# Designing an antibody Fv against tubulin-specific chaperone A

The target, tubulin-specific chaperone A from Dimargaritaceae: MSLRDLTIKTNTLKRVLNDEQYYLKEAASQRTHIDKLRADGADEYVIRKQVEVLDETLNMLPDSKKRIAKAVEDLKTLMDTHPTTFKGSQELKKAQDVLGSINYDA

The starting Fv, numbered sequentially along each chain: VH: EVQLVESGAEVKKPGSSVKVSCKASGGSLSNHGVTWVRQAPGQGLEWVGGFNPIYGRTNYAQKFQGRVTITADESTSTAYMELTSLTSEDTAVYYCARDSEDSLYVLDPWGQGTLVTVSS VL: DIQLTQSPSSLSASVGDRVTITCQASQDVIGFLNWYQQKPGKAPNLLIYDATLLQTGVPSRFRGSGSGTDFTFTISSLQPEDIATYYCQQYSIYPWTFGQGTRLEIK

This is the structural model for those sequences.
Amino acid sequence: MSLRDLTIKTNTLKRVLNDEQYYLKEAASQRTHIDKLRADGADEYVIRKQVEVLDETLNMLPDSKKRIAKAVEDLKTLMDTHPTTFKGSQELKKAQDVLGSINYDA
Amino acid sequence: EVQLVESGAEVKKPGSSVKVSCKASGGSLSNHGVTWVRQAPGQGLEWVGGFNPIYGRTNYAQKFQGRVTITADESTSTAYMELTSLTSEDTAVYYCARDSEDSLYVLDPWGQGTLVTVSS
Amino acid sequence: DIQLTQSPSSLSASVGDRVTITCQASQDVIGFLNWYQQKPGKAPNLLIYDATLLQTGVPSRFRGSGSGTDFTFTISSLQPEDIATYYCQQYSIYPWTFGQGTRLEIK
């Protein structure tokens, strides 16, 4: 196992975290749009179609959490099975920083 | 090693549709994203859209929204891109690409490209 | 949409020269930026992914660096076979976008 492998797994975790944030923001925007349509008295069919779009986005969130958990597990497993291999490296510091960001749920 | 083989060149009239295929050999498309990128003569690369199997979602560039459809058939390891309402501005080489074994969303390998020519 | 601007749009260099191409993103793309080489009549070929990772089989003279909005691609010693157009590409958010390309020629 190499510093390359540590970097790849760190980047995978950063990727799936970014994807979750993207879909959370998309869902919030869709919710706001639905609320405006209701306030404006839009046709029920139009509102229903927008709710279907929101539901599609929300259905991605369980998968995104599953992918984050997998990426965390893979990164931690690499670090745990190689306890001194990466010592002092920038790659290890970056991995630890990304893992630390998850534990605080900011 | 995986190779992507695209369907042959096409000549189309304005207003018609084209469907380009992209078949994986030496591997499969199962659990991999497929992305379509085009290149007009003498121009740069332009992302058309792609399917992401992790989220089960297809995304398209806005200029193609409503007239492009990207699909895949896992049983034949073949992805498709259909583009409708063709104009001369759609003349380009259309590439498919799969995400790599090492990194999701990273495009490797690429197909050889399919020239689509739209002319009267 | 995230615009990627490459500099320069074209350049000429001699065999053995160090070549540097930059890619500037209009928004933070973190490190989700790739570099491709395209030779005439061929599909693009992945050289570097995630800003810094060299693709398997790519010569070590190719190097990528940067994060956020400012990225650099370097060829440490230009070879005749490196004549190509080079593209950066971001995949941080949809739609995915490419830089306009940098055409590299030998003097």

All structures and outcomes here are computed, and none has been confirmed by experiment.

## The rim of the interface

Is predicted binding preserved with VH p.Ser28Thr?

Result: Yes, essentially preserved. Neither side chain keeps steady contact with the target, although the pose shifts and VL Asp50 stops packing against the target's Asn11. The starting design remains the parent, the best so far, on which the next step builds.

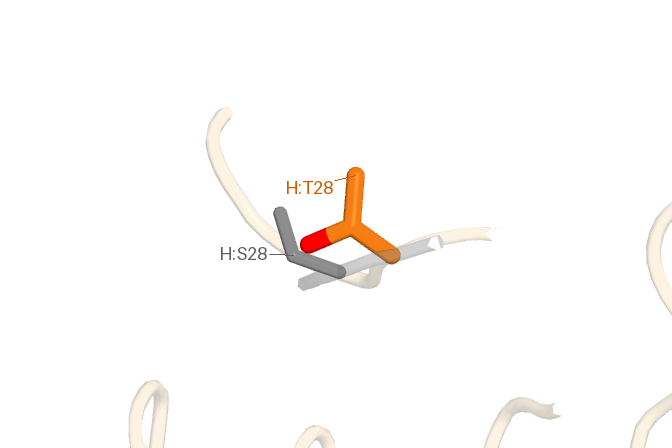
VH p.Ser28Thr has no target residue near enough to draw; close-ups show old side chains in gray, new ones in orange and target residues in blue. Throughout, dashed lines are the polar contacts of just the one model drawn; the text follows the consensus of the predictions, so the two can differ.

Where does VL p.Thr52Glu fall: stronger binder, weaker binder or no change?

Result: A stronger binder, as predicted. VL Thr52 has no steady partner, whereas glutamate grazes the target's Thr7 and Lys94. A negative charge near the lysine may help, though the contact is faint. This variant becomes the parent.

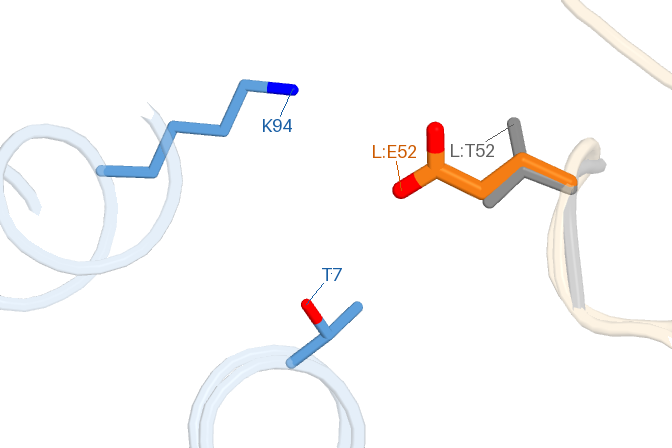
VL p.Thr52Glu with the target's Thr7 and Lys94.

## Contacts along the target's helices

Does VL p.Phe32Tyr leave modelled binding intact?

Result: No, it impairs it severely. VL Phe32, in CDR-L1, lies against the target's Lys14, Arg15 and Asn18. Tyrosine adds only a hydroxyl, yet the complex can no longer be placed reliably, suggesting a site particular about shape and polarity. The parent stays.

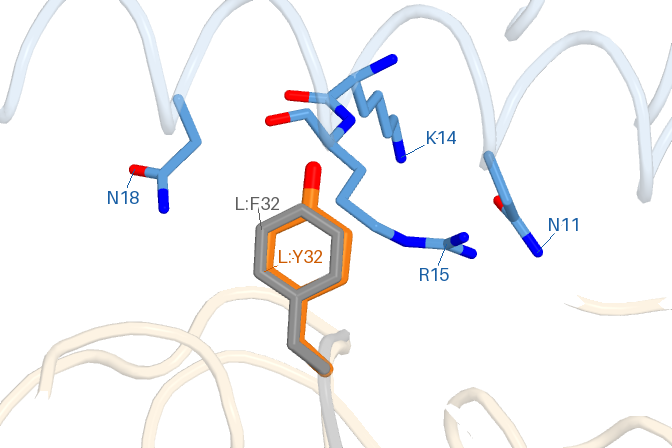
VL p.Phe32Tyr laid onto the parent's pose, with the target's Asn11, Lys14, Arg15 and Asn18.

Could VH p.Arg57Tyr/p.Tyr105Leu cost the binder some of its predicted grip?

Result: Yes, the grip loosens greatly. In the parent, VH Arg57 forms a salt bridge with the target's Glu26 and rests on Tyr23 and Met60. VH Tyr105 packs against the target's Arg15 and hydrogen-bonds to Asp19. The replacements lack the charge and the hydroxyl, respectively, and no dependable pose emerges. Either edit could be responsible, and neither is kept.

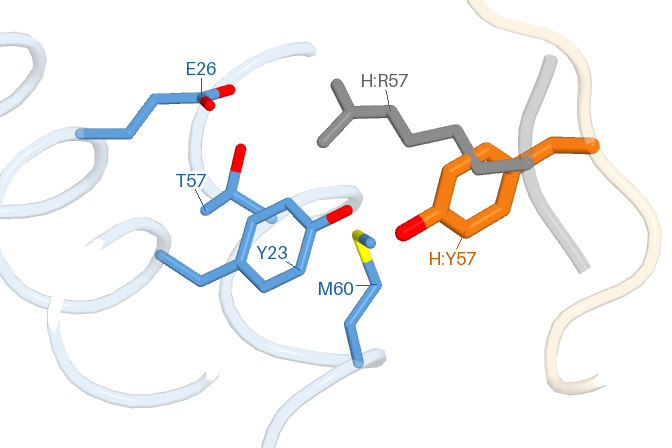
VH p.Arg57Tyr laid onto the parent's pose, with the target's Tyr23, Glu26, Thr57 and Met60.

Does VH p.Leu104Ser/VL p.Leu53Arg compromise computed binding relative to the parent?

Result: Yes, heavily. VH Leu104 leans on the target's Arg15, and VL Leu53 on its Thr7. Serine offers less packing surface, while arginine brings positive charge near the target's Arg4. Both may matter, but the variant's pose is too uncertain to tell, and it is dropped.

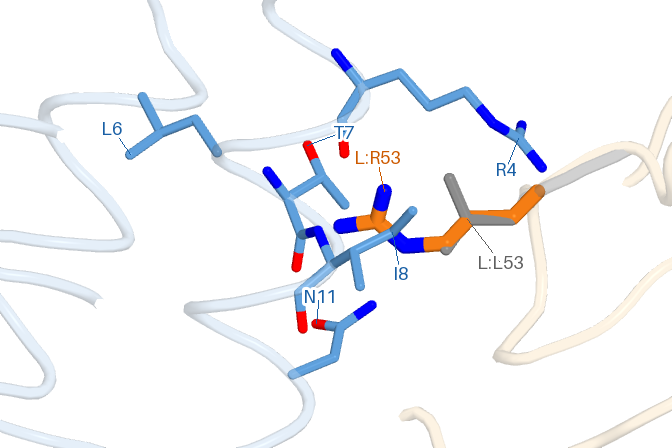
VL p.Leu53Arg laid onto the parent's pose, with the target's Arg4, Thr7, Ile8 and Asn11.

Is predicted binding preserved with VH p.Arg57Tyr/VL p.Phe32Trp?

Result: No, it is greatly reduced. VH position 57 again gives up the charge that pairs with the target's Glu26, and a bulkier ring replaces the one lying on its Lys14, Arg15 and Asn18. No reliable pose results, and the effects cannot be separated. The parent stands.

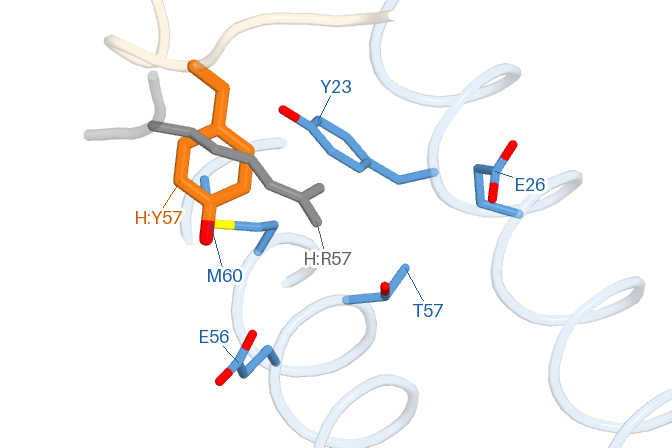
VH p.Arg57Tyr with the target's Tyr23, Glu26 and Met60.

Is VH p.Tyr55Lys/p.Arg57Val modelled as stronger, weaker or unchanged?

Result: A much weaker binder. VH Tyr55 spreads across the target's Asp19, Tyr23, Met60 and Ser64, a surface that a slender lysine probably covers poorly. Valine cannot replace the salt bridge to its Glu26. With both CDR-H2 anchors changed, the complex finds no trustworthy arrangement, and the pair is discarded.

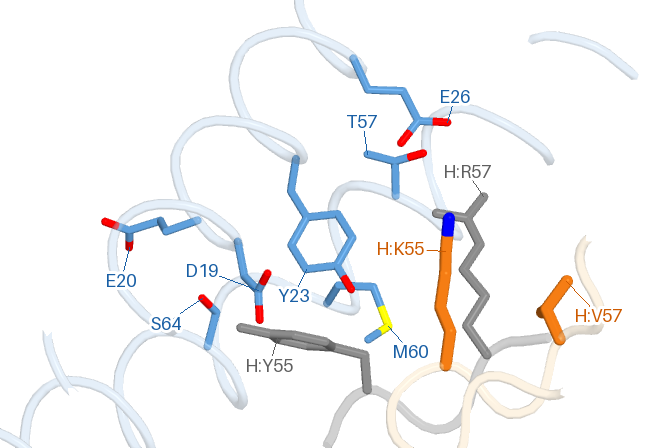
VH p.Tyr55Lys/p.Arg57Val with the target's Asp19, Tyr23, Glu26, Met60 and Ser64.

## The loops around the target's Arg15

Does VH p.Ser103Glu/p.Leu104Asn leave predicted binding intact?

Result: Yes, and it improves it. In CDR-H3, VH Asn104 keeps leucine's packing against the target's Arg15 and adds a hydrogen bond to it. VH Ser103 only brushes that arginine, and glutamate has no steady contact, though its charge may suit the basic surroundings. The gain belongs to the pair, and both edits enter the parent.

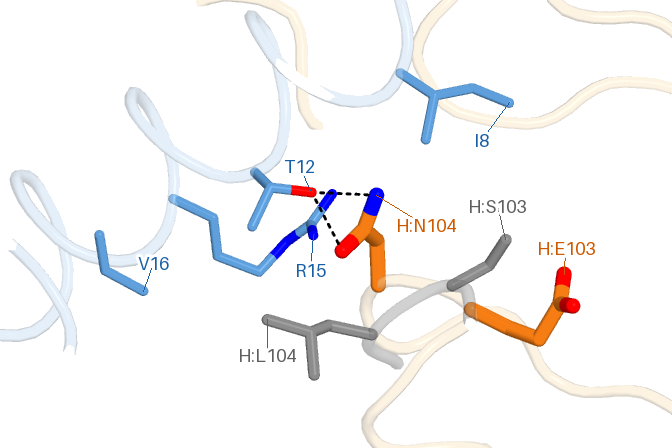
VH p.Ser103Glu/p.Leu104Asn with the target's Thr12, Arg15 and Val16.

Could VH p.Tyr105Asp loosen the modelled grip?

Result: No, the grip stays about as before. Aspartate trades tyrosine's packing on the target's Arg15 and hydrogen bond to Asp19 for a salt bridge with Arg15. VH Glu103 now packs on the target's Val16 and pairs with Arg67, while the VL Tyr91 backbone hydrogen-bonds to Arg15. Gains and losses seem to cancel, and the parent keeps tyrosine.

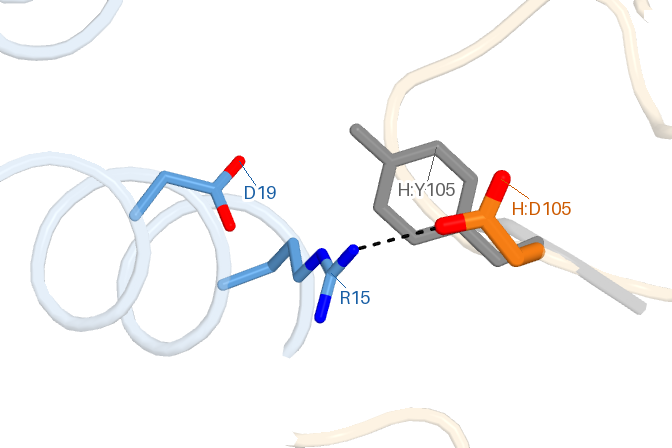
VH p.Tyr105Asp with the target's Arg15 and Asp19.

Does VH p.Asn104Gly/VL p.Phe32Leu compromise predicted binding?

Result: Yes, severely. Glycine loses the hydrogen bond to the target's Arg15 and hardly reaches it. Leucine packs on the target's Asn11 and Arg15 but leaves Lys14 and Asn18. In the shifted pose, VL Ile30 moves from the target's Asn18 to Lys14, VL Ile93 leaves its Tyr22, and VL Glu52 nears its like-charged Glu91. A new salt bridge from VH Glu101 to the target's Arg67 apparently cannot compensate. Neither edit is retained.

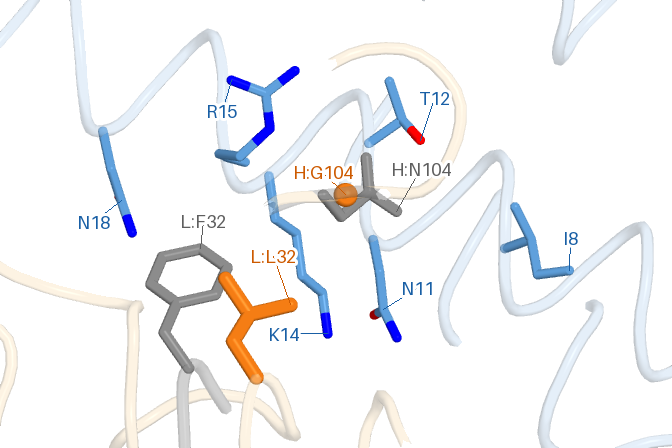
VH p.Asn104Gly/VL p.Phe32Leu with the target's Asn11, Lys14, Arg15 and Asn18.

Is computed binding preserved with VH p.Tyr105Asn/VL p.Ser92Asn?

Result: No, it falls sharply. VL Asn92 keeps the backbone hydrogen bond to the target's Asn18 and adds another. VH Asn105, however, loses the bond to the target's Asp19 and scarcely meets Arg15. VH Glu103 gains contact with the target's Arg15, Val16 and Arg67, while VL Asp50 leaves Asn11. Having neither ring nor negative charge at VH 105 may be the cost, though that edit is not tested alone. The parent stays.

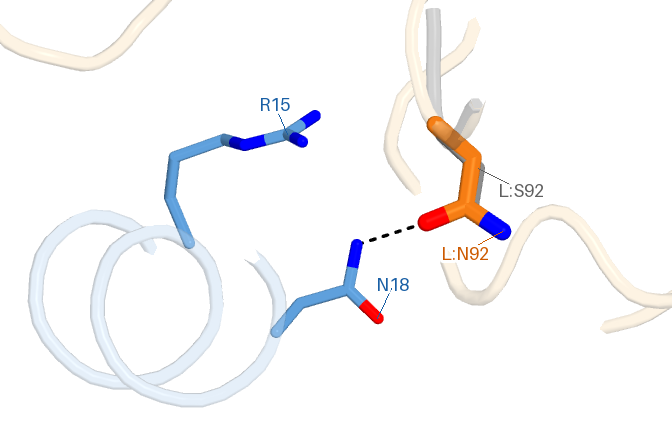
VL p.Ser92Asn with the target's Arg15 and Asn18.

Where do the predictions put VH p.Asp102Glu/VL p.Tyr91Asp: stronger, weaker or no change?

Result: A much stronger binder. In CDR-L3, tyrosine's packing on the target's Arg15 gives way to a salt bridge and a backbone hydrogen bond. VH Tyr105 also settles against the target's Asp19, while VL Asp50 loses its packing on Asn11. VH 102 has no steady contact before or after, so the new charge pair is the likelier cause, although it is not isolated. Both edits join the parent.

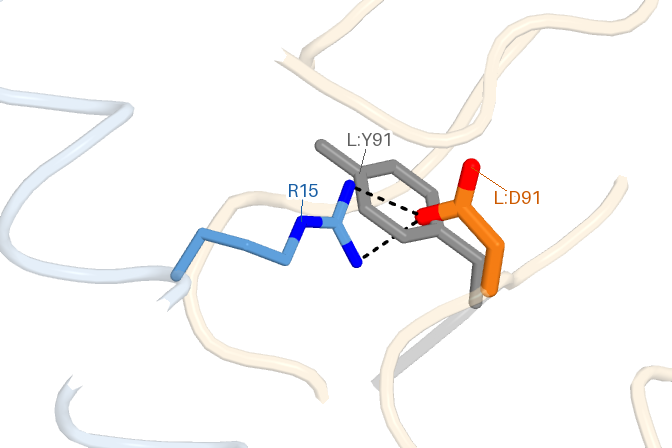
VL p.Tyr91Asp with the target's Arg15.

Does VL p.Phe32Asp leave modelled binding intact?

Result: No, it impairs it greatly, leaving no credible pose. An acid might seem suited to the target's Lys14 and Arg15, but aspartate removes the ring lying against them and Asn18. As with the other replacements here, phenylalanine's particular fit appears hard to reproduce. The edit is dropped.

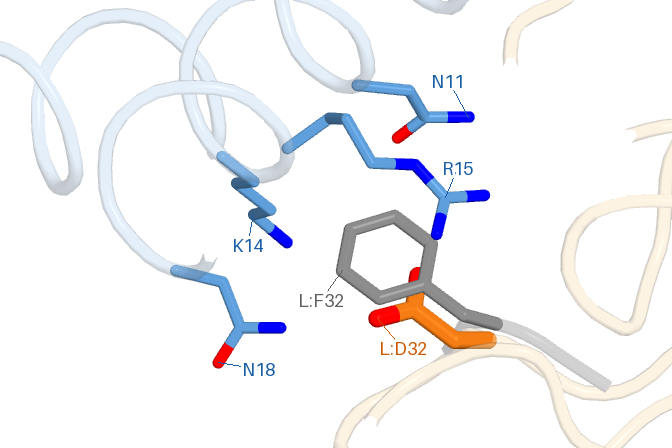
VL p.Phe32Asp laid onto the parent's pose, with the target's Asn11, Lys14, Arg15 and Asn18.

Could VH p.Tyr105Asp/VL p.Ser92Leu cost some predicted grip?

Result: Yes, the grip loosens. VH Asp105 pairs with the target's Arg15 but abandons Asp19, and VL Leu92 replaces hydrogen bonding to its Asn18 with packing. VL Asp50 loses its own salt bridge to Arg15, VL Phe32 leaves Asn18, and VL Ile93 leaves the target's Tyr22, despite added contacts from VH Tyr55 and VH Glu103. VH Asp105 is neutral in an earlier parent, so the leucine may be responsible, or acids may now compete for Arg15. The parent is unchanged.

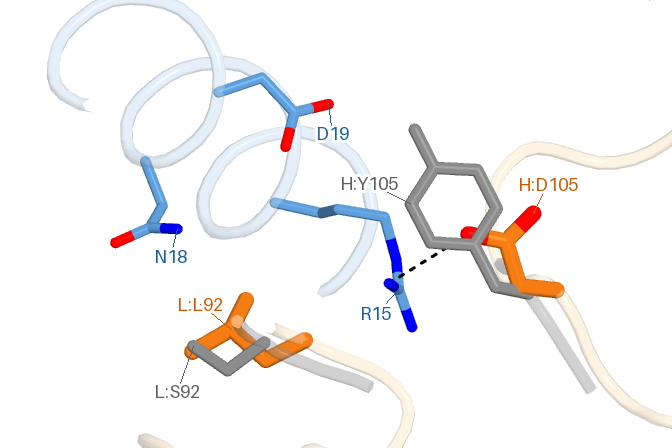
VH p.Tyr105Asp/VL p.Ser92Leu with the target's Arg15, Asn18 and Asp19.

Does VH p.Ser100Leu/p.Asn104Lys compromise computed binding relative to the parent?

Result: No, it roughly matches it. VH 100 has no steady contact with either side chain. In this parent VH Asn104 only skims the target's Arg15, so lysine's lack of contact probably costs little. The edits are not adopted.

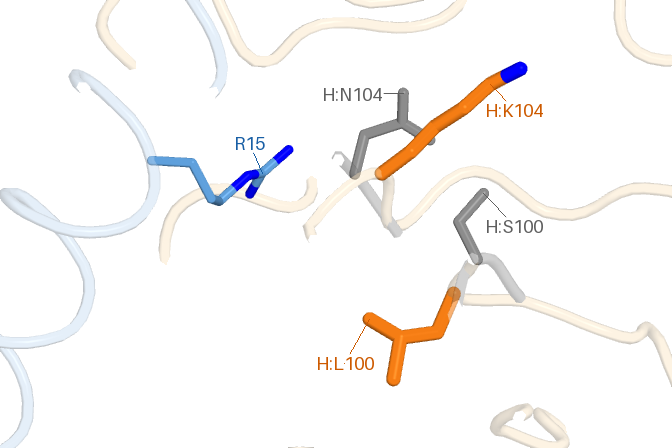
VH p.Ser100Leu/p.Asn104Lys with the target's Arg15.

## What the target asks of a binder

The best design carries VH p.Asp102Glu/p.Ser103Glu/p.Leu104Asn and VL p.Thr52Glu/p.Tyr91Asp. It has a confidently modelled interface and is predicted to bind far better than the start.

Its sequence: VH: EVQLVESGAEVKKPGSSVKVSCKASGGSLSNHGVTWVRQAPGQGLEWVGGFNPIYGRTNYAQKFQGRVTITADESTSTAYMELTSLTSEDTAVYYCARDSEEENYVLDPWGQGTLVTVSS VL: DIQLTQSPSSLSASVGDRVTITCQASQDVIGFLNWYQQKPGKAPNLLIYDAELLQTGVPSRFRGSGSGTDFTFTISSLQPEDIATYYCQQDSIYPWTFGQGTRLEIK

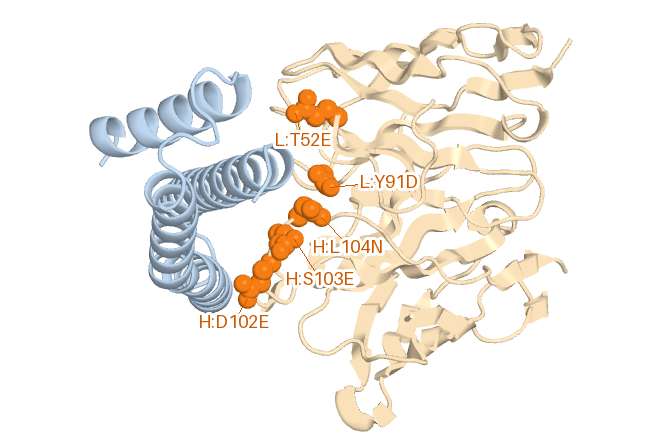
The final complex, with the target in pale blue, the binder in pale orange and side chains that differ from the start as orange spheres.

The predictions favor acidic partners for the target's Arg15, here VL Asp91 and VL Asp50, alongside VL Phe32 lying across its Lys14, Arg15 and Asn18. VH Tyr105 links the target's Arg15 and Asp19, with aspartate an even trade in one setting. VL Ser92 supplies hydrogen bonds to the target's Asn18.

On one flank, they favor keeping aromatic VH Tyr55 over the target's Asp19, Tyr23 and Met60, and positive VH Arg57 opposite its Glu26, though both are changed only in paired edits. VH Ile54 meets the target's Arg67, and VL Ile93 and VL Tyr94 cover its Tyr22. On the other flank, nonpolar VL Leu53 rests on the target's Arg4 and Thr7, and an acid at VL 52 helps.

The predictions argue against replacing VL Phe32, even with another aromatic, removing the CDR-H2 anchors, or putting an uncharged, nonaromatic side chain at VH 105. Acids appear most useful where they can meet a basic target residue without displacing close packing that the interface depends on.